Designing a minibinder against a Lentzea SdrD B-like domain-containing protein

The target is an SdrD B-like domain-containing protein from Lentzea, and the sequence used may be only one domain of it.

Target sequence: MARLSAIGLALAASAVVVQPAMADEPGGVITGSAWFDDNGDGIRQPGEAPRAGYTFLIPGLYRGATTDANGNYRFEDVPAGTYVVTMVARQYETTFTKSGGDSDFDQNTLDTEKFTLAPGGQAGPYDAGFVPGRFDTAVDRVDAPRFMHVGDEVEVKVTYRNKSNMPTPLHGYATLPEGLTPLSANAPVWGIDGQRVSLSSVYQADTYIGESVTYTIKARVDGPIRRGEIVATAETLGAPDVNLDNNVKKLKVWAF

Starting binder, 87 residues: MSEIDFRKFETTEDELIERMEERGINHETNPGFDKLMKKNPDGIFSLADVIDSFVNPAYSSNPSLEEEKTKIKIVAILLDIVEERKQ

Backbone model:
């Protein structure tokens, strides 16, 4: 049917008719656009400006396409295959708006959905709305026994949450009161400097928007604690946190 | 309109080091740099090799916050090199 086009044959795909061997398959096209989503609703309204000069990437092909003055990008001569389009790298000043309306890029994966491009086919448009980036990493809670005894081994749990509008690694530390000696932690990267335990994730997409991670610190009660505080702090990657009030949580504890 | 094929742009070890240091990136402490050099012992590598070694987020082996920040700076280096060579 239409699948016999251009391969040089009236009787091409039939085993009865010899078709010339194709050296290469025809390349396809992927298109899309970028714009500034002024109100952050994921819908392109009249008057919302195009984003010129932004570069998208097809991972695996190592090919970029940069938007023109009208905010349009185009990949040409793309081999048939299964792809996504993504941003080249995270930028803290802007990120993708919510998907599902006019924006086709996921706020967490930073990719389009996977799509299949047929030989000589077309895919898209895959459009991206952009909003200002906002970092907001929080300490949701600190958990430990309120009352401990000297000689106990206890667990201190710190729950960090990504309240940013983009995926982010979660980083922070917890300071244990005198008398509560940190021993170890289960974060991907951690360290102890006196009473301070650093806790770190190393993945860019470790924590999706609105998601949390809990790290556990193992500690030993080596002395009495009279109304001590466990102080957990969240740190922000690359820029000041827009909500400093949620960066710190404190838990009062006692040891006898 | 403008397409970039990062496989067709090359850089040298010296050029990449100079640009990394201009942006405050210590190439000696960056594990992606060692991986890149092992794959390209002649010290000449495509910008696609740089993407694969430093920037690809799907299977990042970078263990620190500073290395995540470095990926953003490396992309800026890549785009600068491409822009300069189009002139």
């Amino acid at each position: 049917m239409a699948r016999l086009s251009a391969i040089g044959l009236a009787l091409a795909a039939s085993a009865v008719v010899v078709q010339p061997a194709m050296a290469d398959e025809p390349g396809g096209v992927i298109t899309g656009s970028a714009w500034f989503d002024d109100n952050g609703d994921g819908i392109r309204q009249p008057g919302e400006a195009p984003r010129a000069g932004y570069t998208f990437l097809i991972p695996g092909l190592y090919r970029g396409a940069t938007t023109d003055a009208n905010g349009n990008y185009r990949f040409e001569d793309v081999p048939a295959g299964t792809y996504v389009v993504t941003m080249v790298a995270r930028q803290y000043e802007t990120t993708f708006t919510k998907s599902g309306g006019d924006s086709d890029f996921d706020q967490n994966t930073l990719d389009t959905e996977k799509f299949t491009l047929a030989p000589g086919g077309q895919a898209g448009p895959y459009d991206a709305g952009f909003v200002p980036g906002r970092f907001d990493t929080a300490v949701d809670r600190v958990d430990a026994p309120r009352f401990m005894h000297v000689g106990d081994e206890v667990e201190v749990k710190v729950t960090y949450r990504n309240k940013s509008n983009m995926p982010t690694p979660l980083h922070g530390y917890a300071t244990l009161p005198e008398g509560l000696t940190p021993l170890s932690a289960n974060a991907p990267v951690w360290g102890i400097d006196g009473q301070r335990v650093s806790l770190s994730s190393v993945y860019q997409a470790d924590t999706y928007i609105g998601e949390s991670v809990t790290y556990t610190i193992k500690a030993r009660v080596d002395g009495p604690i009279r109304r001590g505080e466990i102080v957990a702090t969240a740190e922000t990657l690359g820029a000041p946190d827009v909500n400093l009030d949620n960066n710190v949580k404190k838990l009062k504890v006692w040891a006898f | 309109m403008s397409e970039i094929d990062f496989r067709k742009f090359e850089t040298t070890e010296d050029e990449l080091i100079e640009r990394m240091e201009e942006r405050g990136i210590n190439h000696e402490t960056n594990p992606g740099f060692d991986k890149l050099m092992k794959k390209n012992p002649d010290g000449i590598f495509s910008l696609a090799d740089v993407i694969d070694s430093f920037v690809n987020p799907a299977y990042s082996s970078n263990p620190s916050l500073e290395e995540e920040k470095t990926k953003i700076k490396i992309v800026a280096i890549l785009l600068d090199i491409v822009e300069e060579r189009k002139q």

The site centers on an exposed strand of the target. The binder's first strand pairs with the backbone of target Y62, G64 and T66, its third helix lies against Y62, and its fourth helix reaches target T55, V88, R90 and L237.

All structures and binding outcomes here are computed, and none is measured. Each round modifies the best design so far, called the parent. Substituted residues always belong to the binder.

1. E3→Y changes a first-strand glutamate that forms a salt bridge with target R63, rests on R74 and F75, and hydrogen-bonds to the E76 backbone. This is predicted to destabilize the complex greatly. No reliable binding arrangement emerges, plausibly because tyrosine cannot supply the negative charge that suits R63.

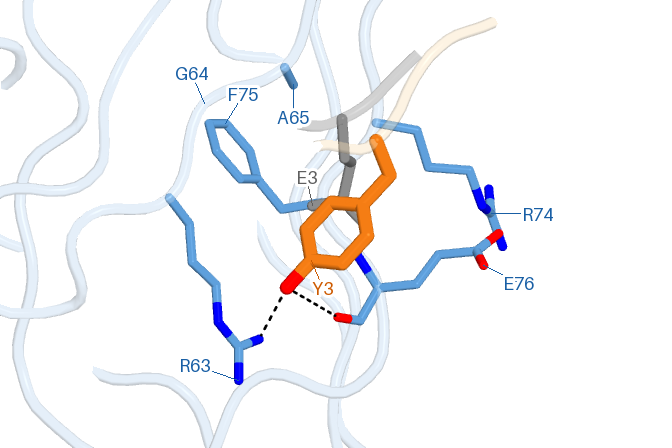
E3→Y near target R63, R74, F75 and E76, with the old side chain gray, the new one orange and target residues blue. Throughout, dashed lines are the polar contacts of just the one model drawn; the text goes by what most predictions agree on, which may be fewer bonds.

2. I51→R, P63→K and E68→G come together. I51, in the third helix, contacts target Y62, loop residue P63 grazes target V202, and E68, in the fourth helix, has no stable partner. The predicted effect is negative. The binder shifts, with its R51 and K63 hydrogen-bonding to the target's V88 backbone and Y203, respectively, while its I4 and I72 lose packing. Glycine may also weaken the helix, but the three effects cannot be separated.

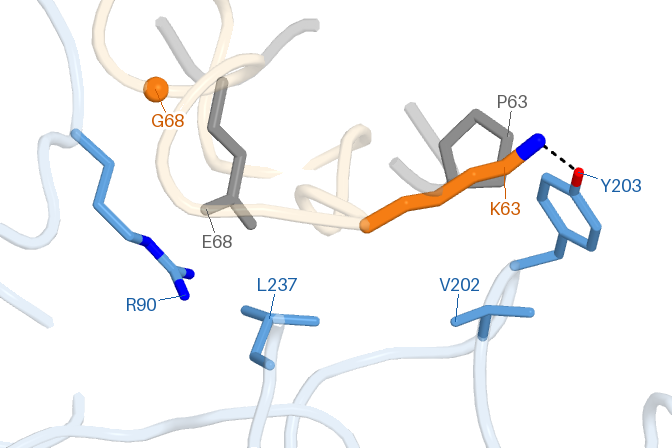
P63→K and E68→G near target R90, V202 and Y203, with the old binder superimposed on the new pose.

3. K69→Y replaces a fourth-helix lysine that leans on target L237. The substitution is predicted to stabilize the complex strongly and enters the parent. Tyrosine lies against target Q204 and A205 and hydrogen-bonds to the Q204 backbone, so a ring with a polar tip seems to suit this loop. The binder also moves, giving up contacts with target L237 and Y92 while its I51 and V55 settle on target P59.

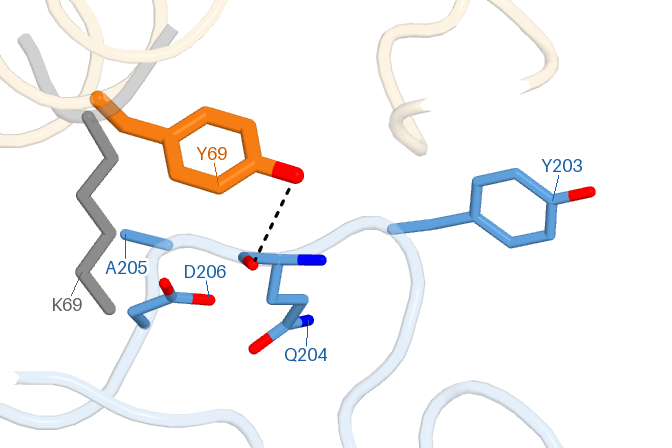
K69→Y beside target Y203 through D206, with the old binder overlaid on the new pose.

4. M1→H alters the N-terminal residue, which touches target D68. The predicted effect is neutral, so the parent stays. Histidine rests on target R74 instead, and a flexible chain end probably cares little which neighbor it has.

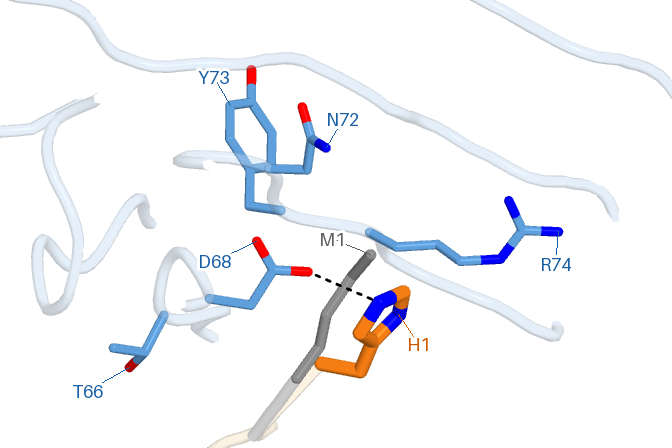
M1→H near target D68, N72, Y73 and R74.

5. E3→V, R7→Q and K71→Q involve three charged residues. E3 pairs with target R63, and loop residue R7 lies on target Y62. K71, in the fourth helix, forms a salt bridge with target D111 and a hydrogen bond to the T109 backbone. The predicted effect is strongly negative. The binder adopts a different pose, in which Q7 still contacts target Y62 but V3 and Q71 only skim the surface. Losing two salt bridges is a likely cause.

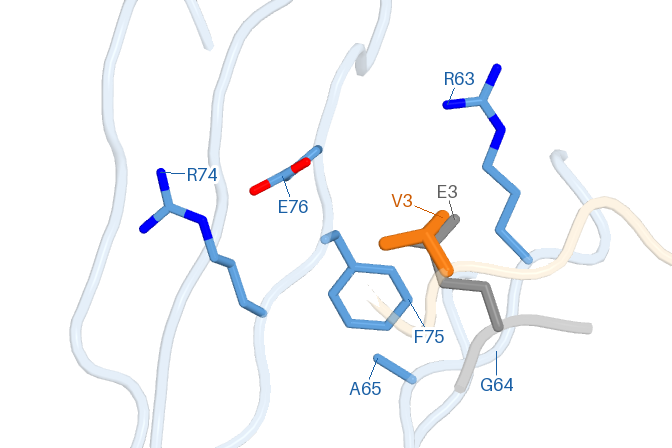
E3→V near target R63, G64 and R74.

6. E3→L, Y59→H and L78→I are tried next. E3 pairs with target R63, and L78, in the fourth helix, brushes target L57. Binder Y59, in the third helix, covers target P59, V84 and D111, with a hydrogen bond to D111 and a backbone hydrogen bond to K114. The set is predicted to destabilize the complex severely. No dependable pose remains to inspect, though losing E3 could be enough, given round 1.

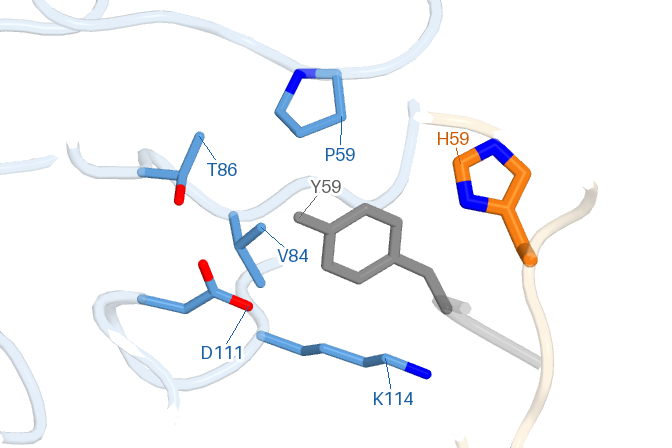
Y59→H near target P59, V84, D111 and K114.

7. G24→W puts a large ring at a loop position that only just reaches target Y203. The predicted effect is positive, and the variant becomes the parent. Tryptophan lies against target V202 and Y203, probably burying hydrophobic surface that glycine leaves exposed. Binder V75 also gains contact with target T86.

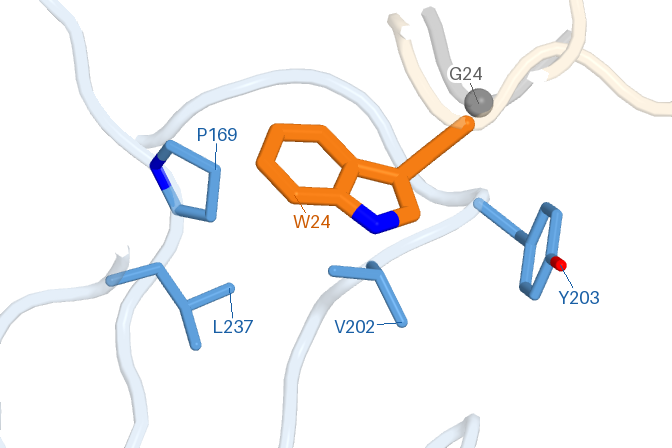
G24→W near target P169, V202, Y203 and L237.

8. D52→T, Y59→I and D80→S are combined. D52, in the third helix, hydrogen-bonds to target Y62, binder Y59 spans target P59, V84 and D111, and D80, in the fourth helix, has no consistent partner. A large destabilization is predicted. The pose shifts, and none of the new residues holds a contact. Shorter, branched side chains at 52 and 59 probably cannot reach the old partners, though neither is tested alone.

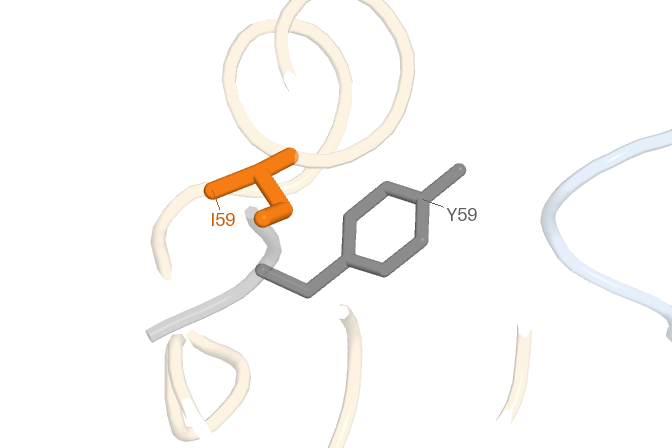
Y59→I, with the old binder superimposed on the new pose and no target residue close enough to draw.

9. N56→M, N62→D and E68→I arrive as a group. N56, in the third helix, touches target P59, while N62 in a loop and E68 in the fourth helix have no lasting contacts. They are predicted to stabilize the complex, and all three are carried forward. M56 covers target P59 and G60, I68 meets target T109, and D62 stays off the interface. Binder E66 also gains packing against target A205. Extra nonpolar contact is a reasonable explanation, but no single substitution can take the credit.

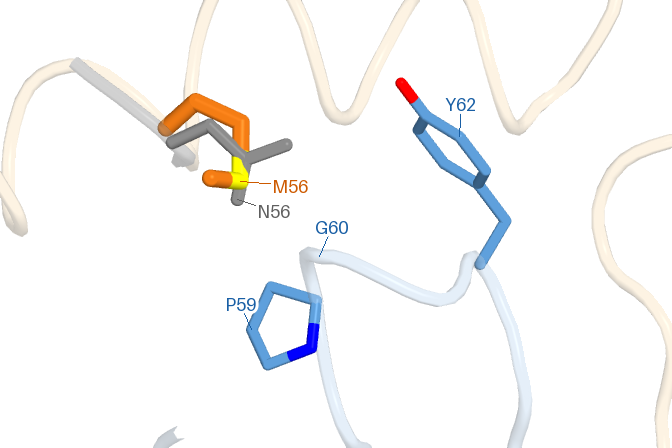
N56→M near target P59, G60 and Y62.

10. Y59→F, I68→A and V75→I are tested together. Binder Y59 hydrogen-bonds to target D111 and K114, I68 contacts target T109, and V75, in the fourth helix, sits on target L57 and V88. The predicted effect is large and negative. F59 keeps the ring packing but neither hydrogen bond, A68 loses target T109, and I75 keeps the same partners. The missing hydroxyl and the smaller side chain at 68 are both suspects.

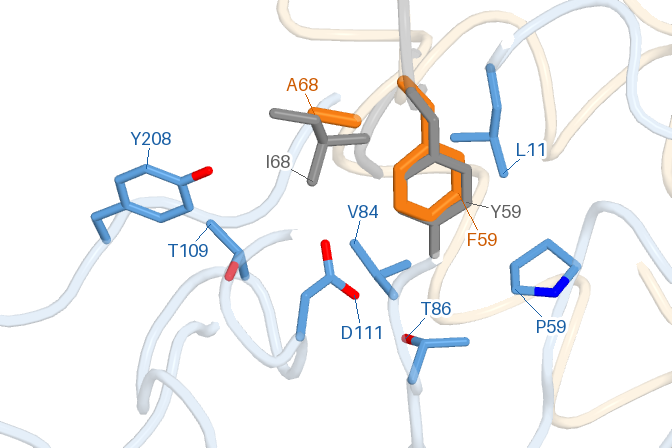
Y59→F and I68→A near target P59, V84, T109, D111 and Y208.

11. D5→L changes a first-strand aspartate that makes only glancing contact with target Y62. It is predicted to destabilize the complex sharply. The binder has no well-defined placement, which the contacts do not explain.

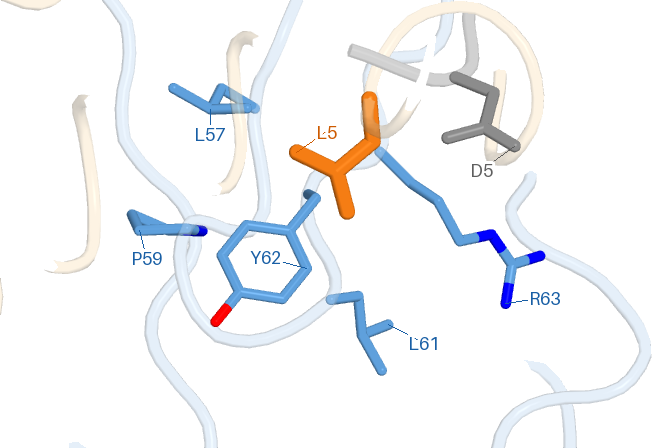
D5→L near target L61, Y62 and R63, with the variant overlaid on the parent's pose.

12. Y59→R is a single substitution of the tyrosine that covers target P59 and V84 and hydrogen-bonds to D111 and K114. Here the predicted effect is strongly negative. Arginine still touches target P59 and V84, but it loses both hydrogen bonds and forms no salt bridge with D111. Binder E66 and K73 also lose polar links to target A205 and D206. As with the other replacements at 59, the likely lesson is that this spot needs a ring and hydroxyl in tyrosine's particular geometry.

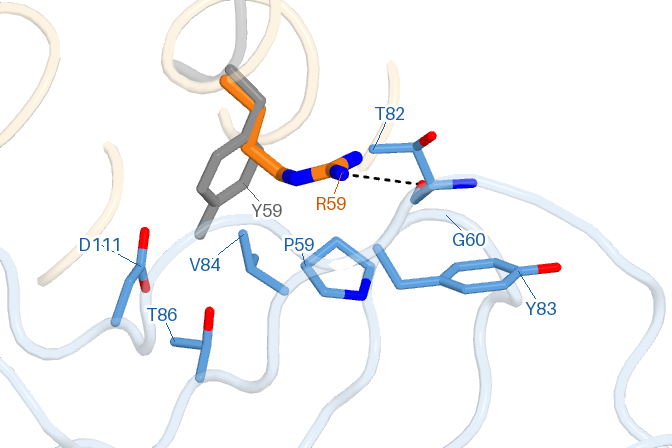
Y59→R near target P59, V84, T86 and D111.

13. E66→H, K71→D and L78→E all fall in the fourth helix. E66 hydrogen-bonds to the target A205 backbone, K71 engages target T86, T109 and D111, and L78 grazes target L57. Together they are predicted to destabilize the complex greatly. The binder shifts, H66 keeps only a faint contact with target A205, and D71 and E78 have no stable partners. Repulsion between binder D71 and target D111 may contribute, although it is not isolated.

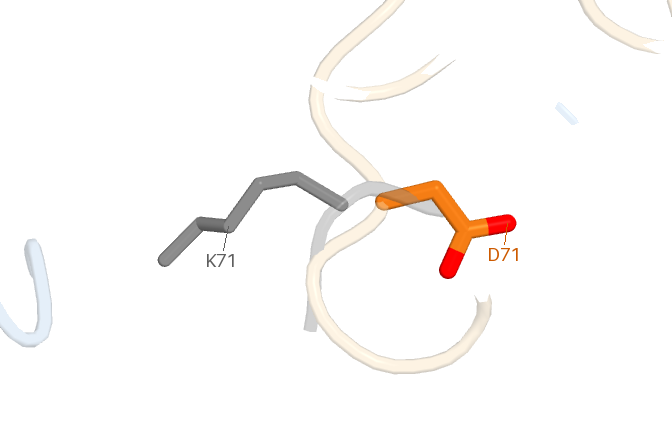
K71→D, with the old binder overlaid on the new pose and no target residue near enough to show.

14. E3→K reverses the charge of the residue paired with target R63. The predicted effect is severely negative. No trustworthy pose is found, consistent with exchanging an attraction for a repulsion.

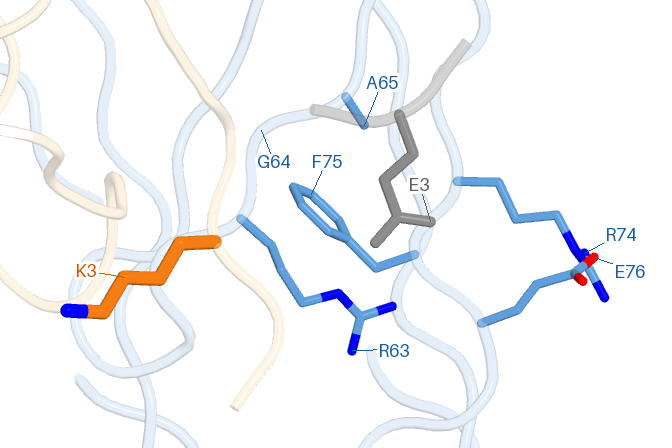
E3→K near target R63, R74 and E76, with the variant superimposed on the parent's pose.

15. D80→Y replaces an aspartate that, in this parent, forms a salt bridge with target R90. Predicted stability is essentially unchanged, and the parent is kept. Tyrosine finds no regular partner, so the bridge appears dispensable, perhaps because binder E83 also pairs with R90 in the parent.

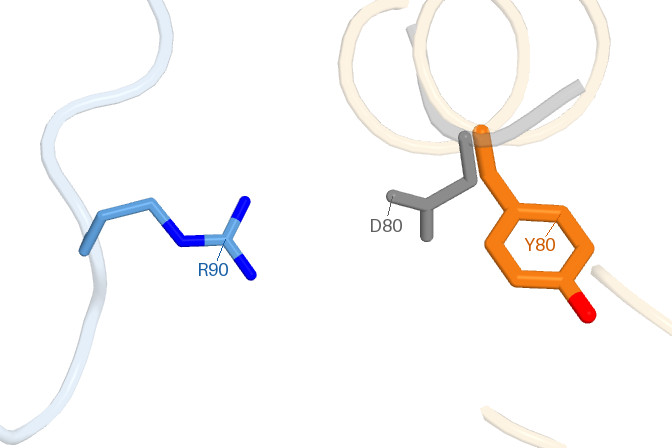
D80→Y near target R90.

16. E3→V, this time alone, puts a small branched side chain in place of the glutamate facing target R63. It is predicted to destabilize the complex greatly. The binding arrangement is again unresolved. Valine generally favors strands, so the lost charge is a likelier cause than poor strand propensity.

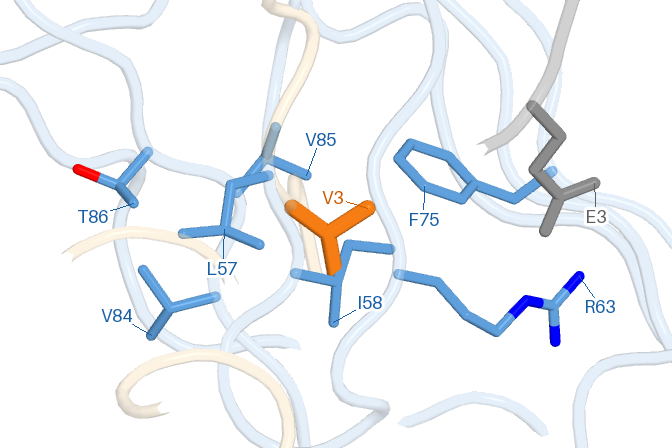
E3→V with target L57, R63 and F75 among the residues drawn, the variant overlaid on the parent's pose.

The best design overall comes from round 9 and carries G24→W, N56→M, N62→D, E68→I and K69→Y. Its interface is modelled with confidence, and it is predicted to form a much more stable complex than the starting binder.

Final sequence: MSEIDFRKFETTEDELIERMEERWINHETNPGFDKLMKKNPDGIFSLADVIDSFVMPAYSSDPSLEEIYTKIKIVAILLDIVEERKQ

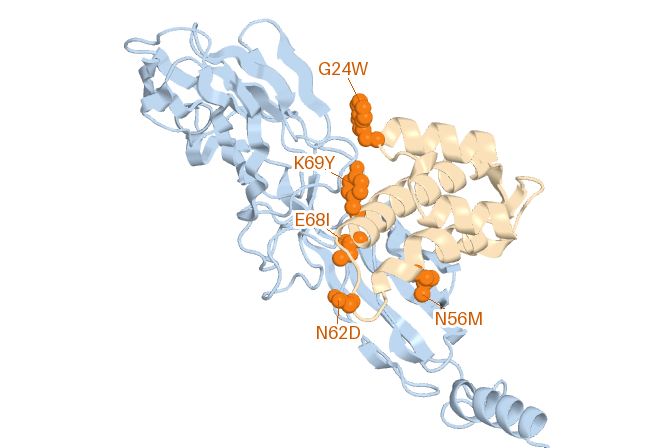
The final complex, with the target pale blue, the binder pale orange and side chains that differ from the start as orange spheres.

The predictions favor a binder that pairs its strand with target Y62, G64 and T66 and offers a glutamate at position 3 to target R63. They favor tyrosine at binder 59, covering target P59 and V84 while hydrogen-bonding to D111. The target's V202 to D206 loop suits aromatic side chains, with tyrosine at binder 69 giving the largest predicted gain and tryptophan at 24 adding more.

Support is weaker for nonpolar residues at binder 56 and 68, lysine at 71 facing target D111, and aspartate at 52 facing target Y62, since these change only in groups. Binder positions 1 and 80 each tolerate the one alternative tried. The things to avoid are removing or reversing the charge at binder 3, replacing the tyrosine at 59, and putting leucine at 5, however minor that position's contacts look.